# Reading a nanobody interface, one change at a time

The target is a GAF domain-containing protein from Ammoniphilus, and the binder is a nanobody of 121 residues, numbered sequentially along the chain. Structures and outcomes alike are computed, not measured: each change is judged by how sure a structure prediction model is of the interface. Whether any of these designs really binds is unknown.

Target sequence: MSMAADIVTLELIAAVHQVTEVDQTTYDHLVHRLQNQVAHFDWVGIYLLDSLNEYDLKASSGDQMPESIARKAILQVPITSSCEEVLGRITVTSKTAIAFDESDYTSLEALAYEIGKKVEQSLKNHQ

Starting design: QVQLVESGGGLVQAGGSLRLSCTASGYTFSLYVLAWYRQAPGKERELVAAISFTGRTYYADSVKGRFTISRDNTKNTVSLQMDSLKPEDTAVYYCNAKDVVSISPKLDDFWGQGTQVTVSS

Modelled complex:
């Protein structure tokens, strides 16, 4: 049964709050839950920036981001720090040409913001 | 090719105000995180204020309550209203735009040439 993105992301935000650091198991859980439970989320990837400002794929719900998809079939939000520095991104694609709605966007942005706080804290802890 | 042009800098007395503006050509700002940075001589460039592409704002502690960042996506403009200016605000101020929507493998960002703000005591 498909769930609304806002419900799924609220549950995932709670899960992110429960961990001290976001590790690979957490990234895998996030992408698979989003893809499995939101019907129009057909591929989900989470990327973090490396020291050269290149996006490094940390987890994905499938092997590859689908090729040759319509621009409106891609939803992307930045993962940002408390000072709005870009730390990474979440990318979602759909097999349909239906545009993502505002609830999809705001829900993913809220999740990305919470991930960003944990990533920022982890970076400070390991300096 | 994105070009950012700052304006509004100058010399002002402590306690005064300035409004900085930055306009982009070639691209729509609605797809960017926008920020103002500043750099005083001999110091590293530091973040002053940022505004996400959804409108969430951040301010450095040293300027909070005195500076206001805003964006106008229809005019491709980001502004920094600076009130209650202090001599320690003296710096070159830079506009920055980060593309957060493209699927590029690398974070693309763009910088203006800077505008001088000088606050005399």
């Amino acid at each position: 049964m498909s769930m609304a993105a806002d419900i799924v992301t609220l549950e995932l935000i709670a899960a992110v709050h429960q961990v001290t650091e976001v590790d690979q198991t957490t990234y895998d859980h996030l992408v698979h839950r989003l893809q499995n439970q939101v019907a129009h989320f057909d591929w989900v990837g989470i990327y973090l920036l490396d020291s050269l400002n290149e996006y490094d794929l940390k987890a994905s719900s499938g092997d590859q981001m689908p090729e040759s998809i319509a621009r409106k079939a891609i939803l992307q939000v930045p993962i940002t720090s408390s000072c709005e520095e870009v730390l990474g991104r979440i990318t979602v694609t759909s097999k349909t040409a239906i545009a993502f709605d505002e609830s999809d966007y705001t829900s993913l942005e809220a999740l990305a913001y919470e991930i960003g706080k944990k990533v920022e804290q982890s970076l400070k802890n390991h300096q | 090719q994105v070009q950012l042009v700052e304006s509004g800098g100058g010399l002002v007395q402590a306690g005064g105000s300035l409004r900085l503006s930055c306009t982009a050509s070639g691209y729509t700002f609605s797809l960017y995180v926008l920020a103002w940075y500043r750099q005083a001589p001999g110091k590293e460039r530091e973040l002053v204020a940022a505004i996400s592409f959804t409108g969430r704002t951040y301010y450095a502690d040293s300027v909070k309550g005195r500076f206001t960042i805003s964006r106008d996506n229809t005019k491709n403009t980001v502004s920094l209203q600076m009130d209650s200016l202090k001599p320690e605000d003296t710096a070159v101020y830079y506009c920055n735009a980060k593309d957060v929507v493209s699927i590029s493998p690398k974070l693309d960002d763009f910088w203006g040439q800077g505008t001088q703000v000088t606050v005399s005591s």

In the starting model, the binder's L47 and Y58 rest against the target's C83, with A50 beside E84. F53, T54 and R56, in the second loop (CDR2), reach the target's helix residues Y105, E109 and Y113. The long third loop (CDR3) runs along the target's strands. Backbone hydrogen bonds tie it to Q76, R89, Y55 and N53, while I103 and L107 press apolar side chains against the surface.

Each step below tests one or more changes on the template, meaning the best design so far.

## 1. Position 109

Q: Late in CDR3, the binder's D109 has no steady contact with the target. What happens with D to I at position 109?

A: The design is more likely to bind, by the model, and it becomes the new template. I109 only grazes the target's N53, while the binder's K98 now rests against V86. As the sole change, it earns the credit; perhaps an apolar side chain simply suits this spot better than an unpaired negative charge.

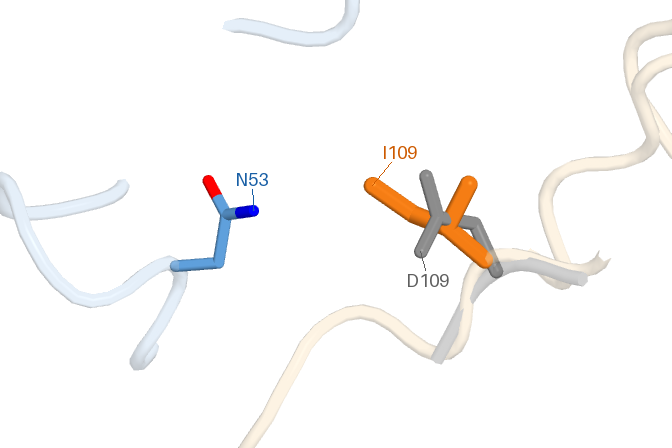
Close-up of D to I at position 109, with the old side chain gray, the new one orange and the target's N53 blue. These views use one predicted model apiece and draw its polar contacts as dashes; some don't hold up in repeat predictions, and the text doesn't count them.

## 2. Positions 52, 58, 101 and 109

Q: The binder's S52 lightly touches the target's E84 and E109, Y58 lies against C83, V101 gives a backbone hydrogen bond to Q76, and I109 grazes N53. What do S to K at position 52, Y to M at position 58, V to S at position 101 and I to S at position 109 do together?

A: Predicted affinity decreases sharply, and the template stays. The model finds no clear placement for any of the four new residues. A lysine near two glutamates looks reasonable on charge alone, so the contacts don't say which change does the harm.

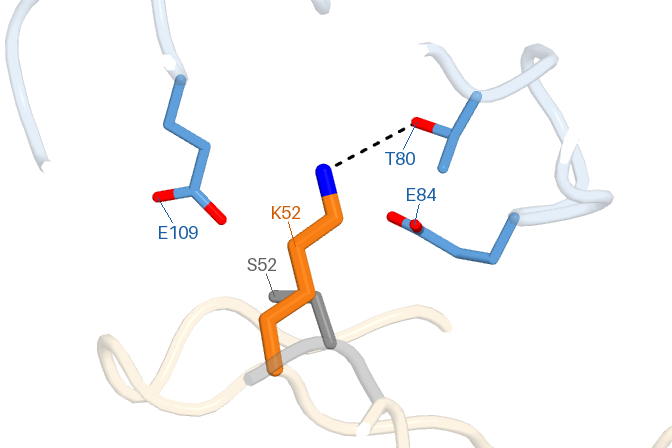
Close-up of S to K at position 52, with the target's T80, E84 and E109.

## 3. Positions 58 and 101

Q: Y58 and V101 are varied again, this time with apolar side chains: Y to L at position 58 and V to I at position 101. Is the contact with the target's C83 kept, and is that enough?

A: By the model, this version is much less likely to bind, so the template is unchanged. Yet L58 still meets C83 and adds E84, I101 keeps the backbone hydrogen bond to Q76, and the binder's S52 gains a hydrogen bond to E109. The listed contacts don't explain the drop; the lost aromatic ring is one possibility.

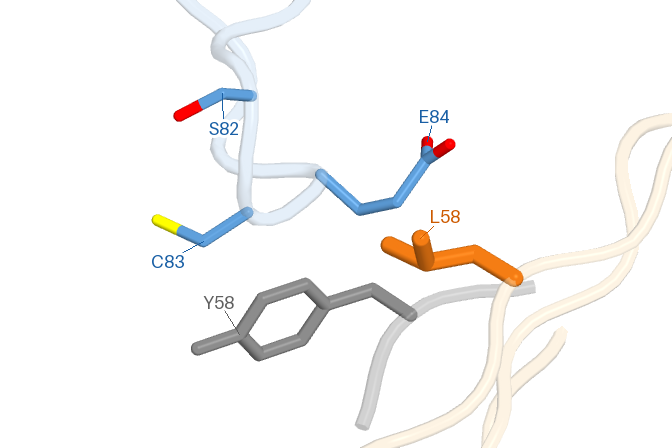
Close-up of Y to L at position 58, with the target's S82, C83 and E84.

## 4. Positions 104 and 109

Q: The binder's S104 offers a backbone hydrogen bond to the target's R89, and I109 skims N53. How does the interface take two large aromatic rings, S to F at position 104 and I to F at position 109?

A: Predicted affinity falls by a wide margin, and the template is kept. Neither phenylalanine has a clear placement. Their bulk may be hard to fit, though the two effects can't be separated.

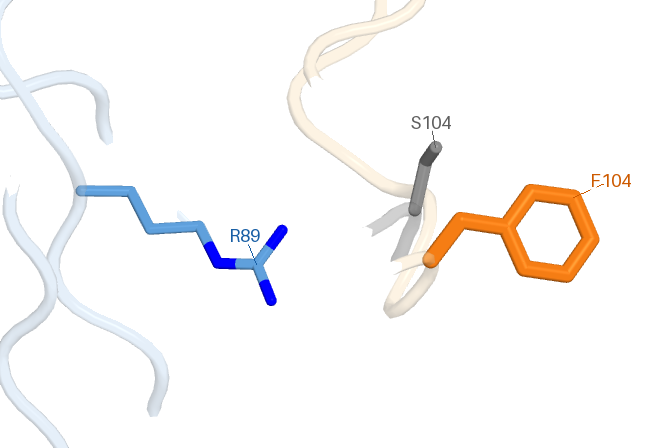
Close-up of S to F at position 104, with the target's R89.

## 5. Positions 58 and 105

Q: Y58 sits against the target's C83, and P105 shares a backbone-to-backbone hydrogen bond with Y55. What follows from Y to N at position 58 with P to L at position 105?

A: The pair is less likely to bind, by the model, and isn't carried forward. The N58 side chain hydrogen-bonds to the backbone of S82. L105 keeps its bond with Y55 and leans on Y47, and S102 and I103 gain backbone hydrogen bonds to R89. K106, however, leaves E54 and bonds to the backbone of L52. Asparagine, small and polar, may be a poor substitute for tyrosine's broad contact with C83.

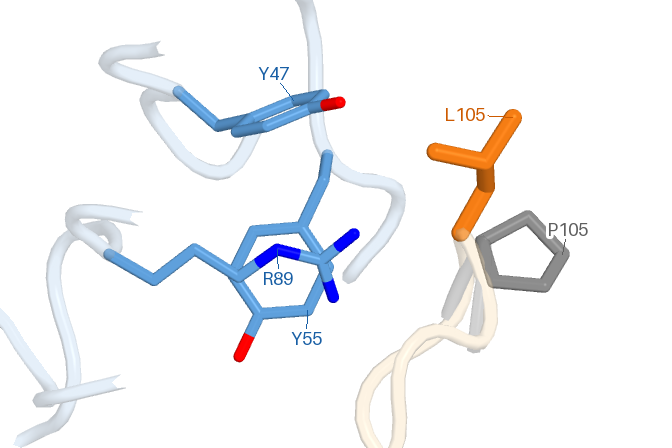
Close-up of P to L at position 105, with the target's Y47, Y55 and R89.

## 6. Positions 58 and 107

Q: The binder's L107 nestles among the target's L49, Y55 and V86 and shares a backbone-to-backbone hydrogen bond with N53. Can Y to I at position 58 and L to M at position 107 stand in for the originals?

A: Not according to the model: predicted affinity drops steeply, and the template holds. Neither new residue is placed clearly. Both are apolar, so polarity isn't the issue; shape may be, but the contacts can't show it.

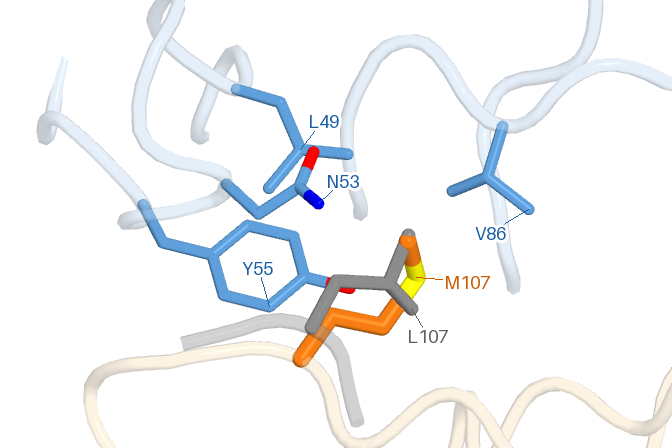
Close-up of L to M at position 107, with the target's L49, N53, Y55 and V86.

## 7. Positions 56 and 104

Q: The binder's R56 forms salt bridges with the target's E84 and E109 and lies along Y113, while S104 gives its backbone hydrogen bond to R89. What if the changes are R to S at position 56 and S to D at position 104?

A: The result is much less likely to bind, by the model, and the template remains. Neither residue has a clear placement. Serine carries no charge to answer the two glutamates, which probably accounts for part of the loss.

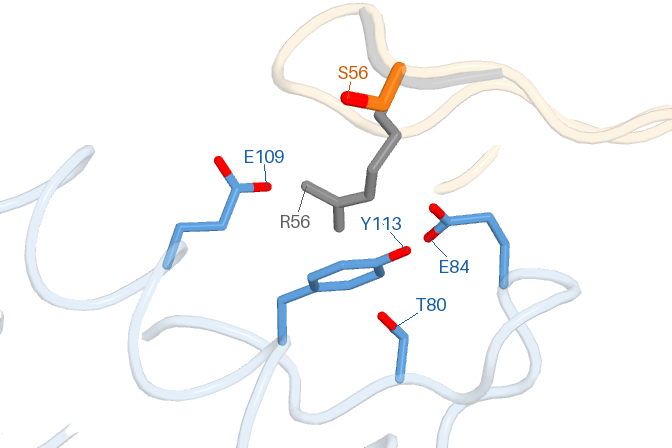
Close-up of R to S at position 56, laid onto the earlier design's pose, with the target's T80, E84, E109 and Y113.

## 8. Positions 33 and 106

Q: In the first loop (CDR1), the binder's V33 lightly touches the target's P78 and E84. K106 lies against E54. What do V to I at position 33 and K to R at position 106 bring?

A: Predicted affinity increases, and both changes enter the template. I33 now rests firmly against P78, and R106 adds a salt bridge to its contact with E54. A larger apolar side chain and a well-matched charge both make sense here, but the step doesn't divide the credit.

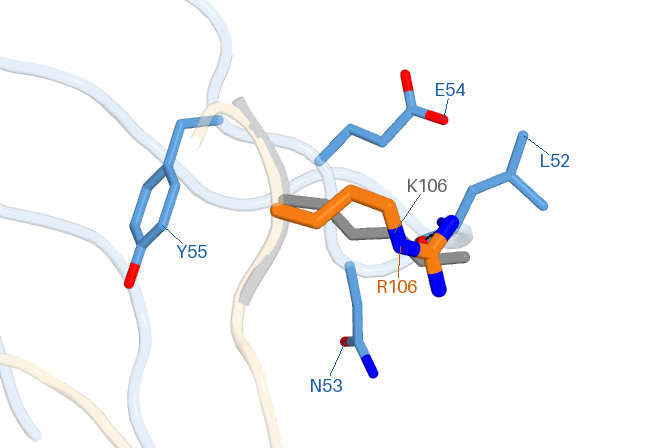
Close-up of K to R at position 106, with the target's L52, N53, E54 and Y55.

## 9. Positions 101 and 106

Q: V101 now only brushes the target's Q76, and R106 holds E54 by a salt bridge. Do V to I at position 101 and R to K at position 106 matter?

A: Hardly: the model rates the two versions about equally likely to bind, and the template stays. I101 still brushes Q76, and K106 keeps the salt bridge with E54, though K98 lets go of V86. Either positive side chain seems to serve at 106. Because V to I at position 101 is tolerated here, Y58 looks the likelier source of the drop in step 3.

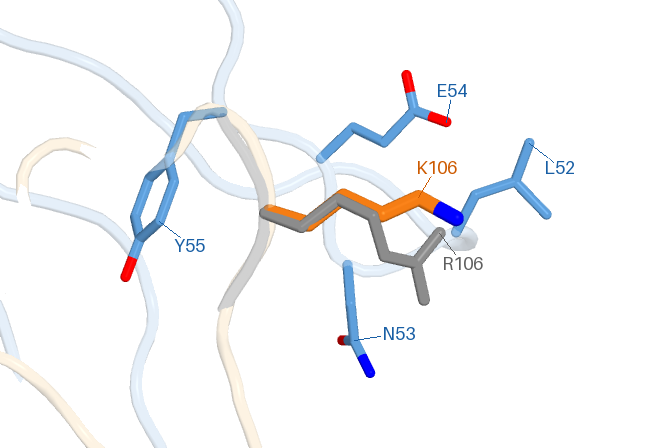
Close-up of R to K at position 106, with the target's L52, N53, E54 and Y55.

## 10. Positions 103 and 108

Q: The binder's I103 rests against the target's I74, while D108 has no steady contact. Where do I to L at position 103 and D to E at position 108 lead?

A: To a design more likely to bind, by the model, and so to a new template. L103 keeps its place on I74 and E108 still touches nothing steadily. Elsewhere, L31 settles against Y105 and V101 gives a backbone hydrogen bond to R71. Leucine preserves the apolar match with I74, but the gain can't be assigned to one change.

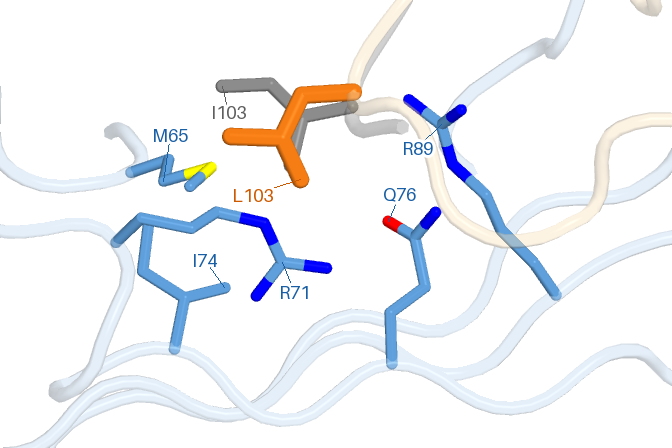
Close-up of I to L at position 103, with the target's M65, R71, I74, Q76 and R89.

## 11. Positions 31, 53, 56 and 102

Q: L31 touches the target's Y105; F53 covers P78, Y105 and E109; R56 bridges E84 and E109 beside Y113; S102 gives a backbone hydrogen bond to Q76. What comes of L to D at position 31, F to V at position 53, R to F at position 56 and S to H at position 102?

A: Predicted affinity decreases, and the template is retained. D31 has no steady contact, V53 keeps only Y105, and F56 merely skims the glutamates. H102 retains its backbone bond, and T54 picks up Y105 and E109. Losing the arginine's charge opposite two glutamates is a likely contributor.

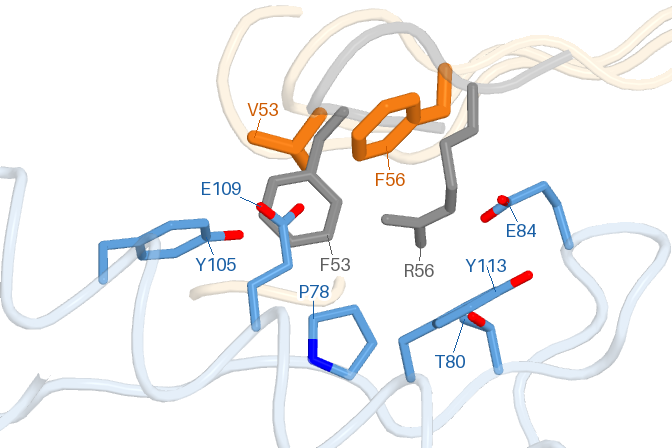
Close-up of R to F at position 56 and F to V at position 53, with the target's P78, T80, E84, Y105, E109 and Y113.

## 12. Position 52

Q: The binder's S52 rests against the target's E84. How much does that side chain matter, if the only change is S to G at position 52?

A: Very little: predicted affinity is about the same, and the template is not replaced. G52 just grazes E84, and R56 loses its salt bridge with that residue, while V100 gains a backbone hydrogen bond to Q76. These shifts may roughly cancel.

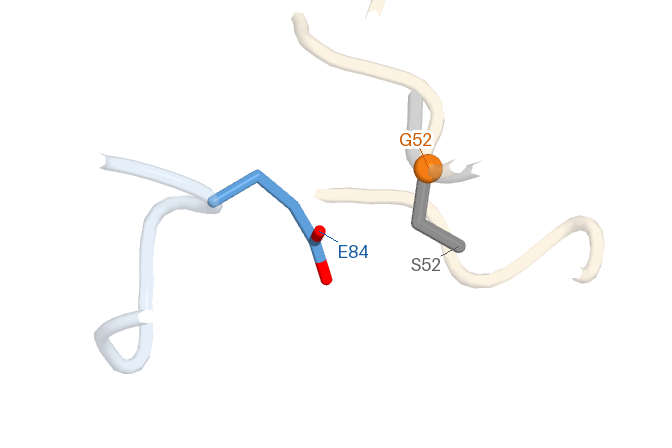
Close-up of S to G at position 52, with the target's E84.

## 13. Positions 56 and 109

Q: R56 still pairs with the target's E84 and E109 and lies along Y113; I109 grazes N53. What do R to I at position 56 and I to Q at position 109 change?

A: The design becomes much less likely to bind, by the model, so the template stands. I56 only skims E84, and Q109 grazes N53 as before. T54 gains a hydrogen bond to E109, but L31 loses Y105. An uncharged side chain can't replace arginine's salt bridges, which is the likeliest reason, though Q109 may share in it.

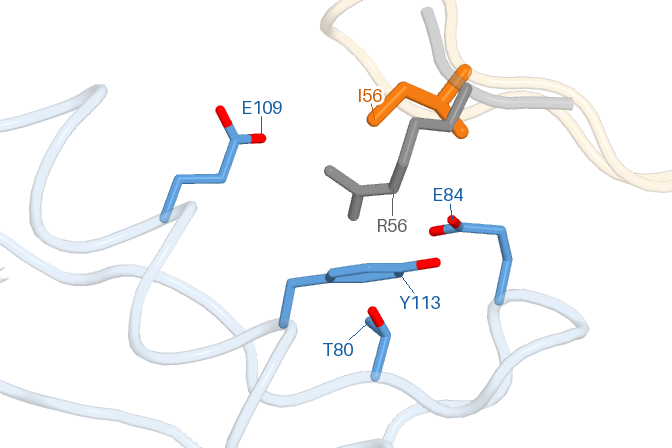
Close-up of R to I at position 56, with the target's T80, E84, E109 and Y113.

## 14. Positions 52 and 100

Q: S52 lies against the target's E84, and V100 against P78. Each side chain grows a little with S to T at position 52 and V to L at position 100. Does the interface have room?

A: Predicted affinity decreases strongly, and neither change is kept. T52 hydrogen-bonds to E109, and L100 stays on P78 with a new backbone hydrogen bond to Q76. But L31 leaves Y105, and F53 leaves both Y105 and P78. Added size may disturb these apolar neighbors; the contacts don't settle which change is responsible.

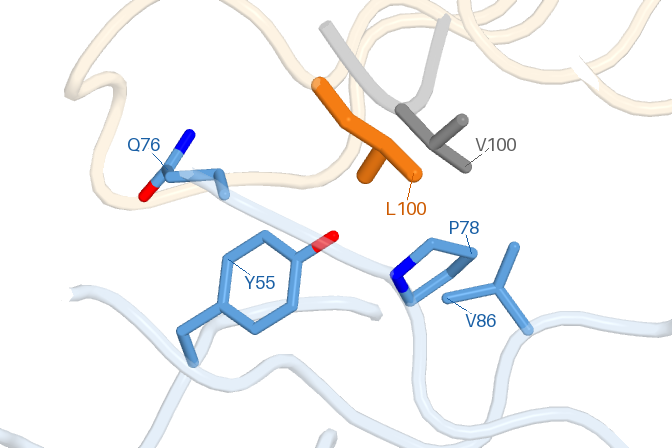
Close-up of V to L at position 100, with the target's Y55, Q76, P78 and V86.

## 15. Positions 29, 52, 53 and 101

Q: F29 has no steady contact; S52 rests on the target's E84; F53 covers P78, Y105 and E109; V101 gives a backbone hydrogen bond to R71. What is the effect of F to I at position 29, S to G at position 52, F to L at position 53 and V to L at position 101?

A: The combination is more likely to bind, by the model, and becomes the template. L53 and G52 only graze Y105 and E84, but T54 now meets Y105 and hydrogen-bonds to E109. L101 keeps its bond to R71, and V100 gains one to Q76. Since S to G alone made little difference, the gain probably needs the other changes; a smaller residue at 53 may let T54 in.

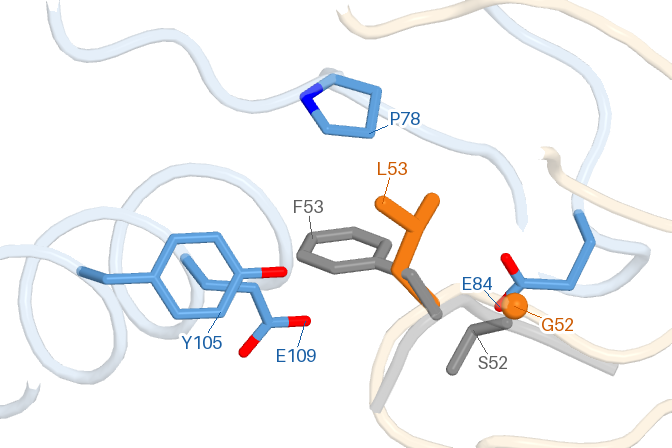
Close-up of F to L at position 53 and S to G at position 52, with the target's P78, E84, Y105 and E109.

## 16. Positions 52, 53, 58 and 103

Q: G52 and L53 graze the target's E84 and Y105, Y58 rests on C83, and L103 lies against R71 and I74. What do G to F at position 52, L to R at position 53, Y to R at position 58 and L to Q at position 103 do?

A: Predicted affinity decreases greatly, and the template is unchanged. New contacts are plentiful: F52 meets E84 and E109, R53 forms a salt bridge with E102, R58 forms one with E84, and Q103 hydrogen-bonds to R71. But C83 loses its tyrosine, and L101 loses its backbone bond to R71. Extra polar contacts may not repay the apolar ones given up.

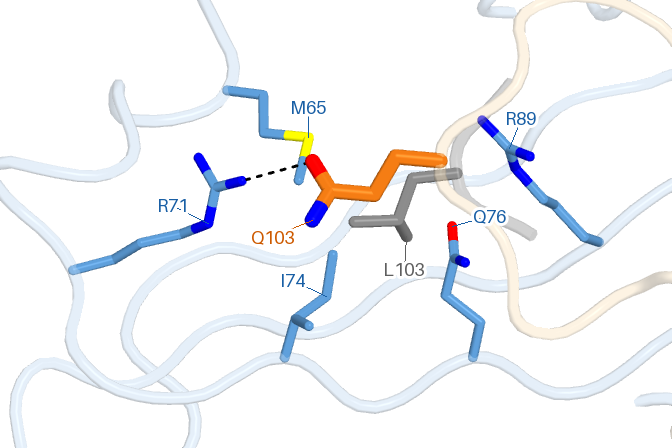
Close-up of L to Q at position 103, with the target's M65, R71, I74, Q76 and R89.

## 17. Positions 58, 104, 106 and 107

Q: Y58 rests on the target's C83, S104 gives a backbone hydrogen bond to R89, R106 lies along E54, and L107 fills the space among L49, Y55 and V86 while bonding to N53. What follows from Y to F at position 58, S to D at position 104, R to I at position 106 and L to V at position 107?

A: This version is far less likely to bind, by the model, and the template stays. Most contacts survive, including those with C83, R89 and E54, but V107 loses the backbone hydrogen bond with N53. I106 also has no charge to offer E54. Either could matter, and the step can't rank them.

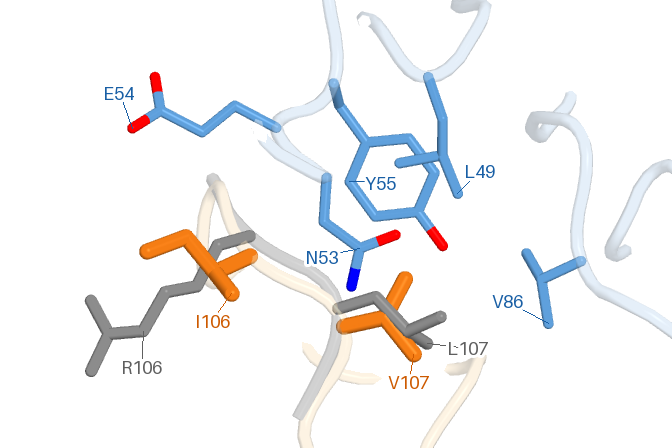
Close-up of L to V at position 107 and R to I at position 106, with the target's L49, N53, E54, Y55 and V86.

## The final design

The template from step 15 is the overall best, and its predicted affinity is much higher than the starting design's.

Final design: QVQLVESGGGLVQAGGSLRLSCTASGYTISLYILAWYRQAPGKERELVAAIGLTGRTYYADSVKGRFTISRDNTKNTVSLQMDSLKPEDTAVYYCNAKDVLSLSPRLEIFWGQGTQVTVSS

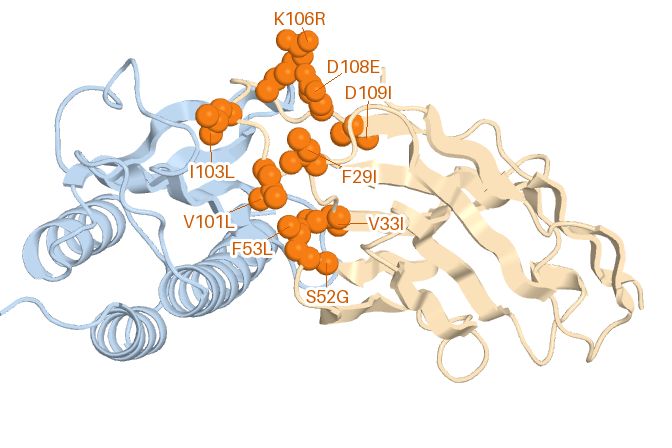
The whole final complex, with the target pale blue, the binder pale orange and the side chains that differ from the start as orange spheres.

## What this target wants from a binder

The predictions favor an apolar core in CDR3. Leucine at 107 sits among the target's L49, Y55 and V86, and both methionine and valine there came with large predicted losses. Position 103 favors isoleucine or leucine against I74. Around them, backbone hydrogen bonds to Q76, R89, Y55 and N53 hold the loop along the strands.

Charge matters at two places. Arginine at 56 faces E109, sometimes E84 too, and every uncharged replacement tried lowered predicted affinity. Position 106 favors lysine or arginine beside E54.

Tyrosine at 58, against C83, is the choice to keep: six different replacements all came with predicted losses, although always alongside other changes. Position 52 tolerates glycine, while lysine, threonine and phenylalanine appeared only in designs that fared worse. Position 109 favors isoleucine over aspartate, the one gain here that rests on a single change.

The predictions advise against bulk at 104 and against trading apolar contacts for polar ones at 103. Most of these lessons come from changes made together, so they are best treated as leads to test one at a time.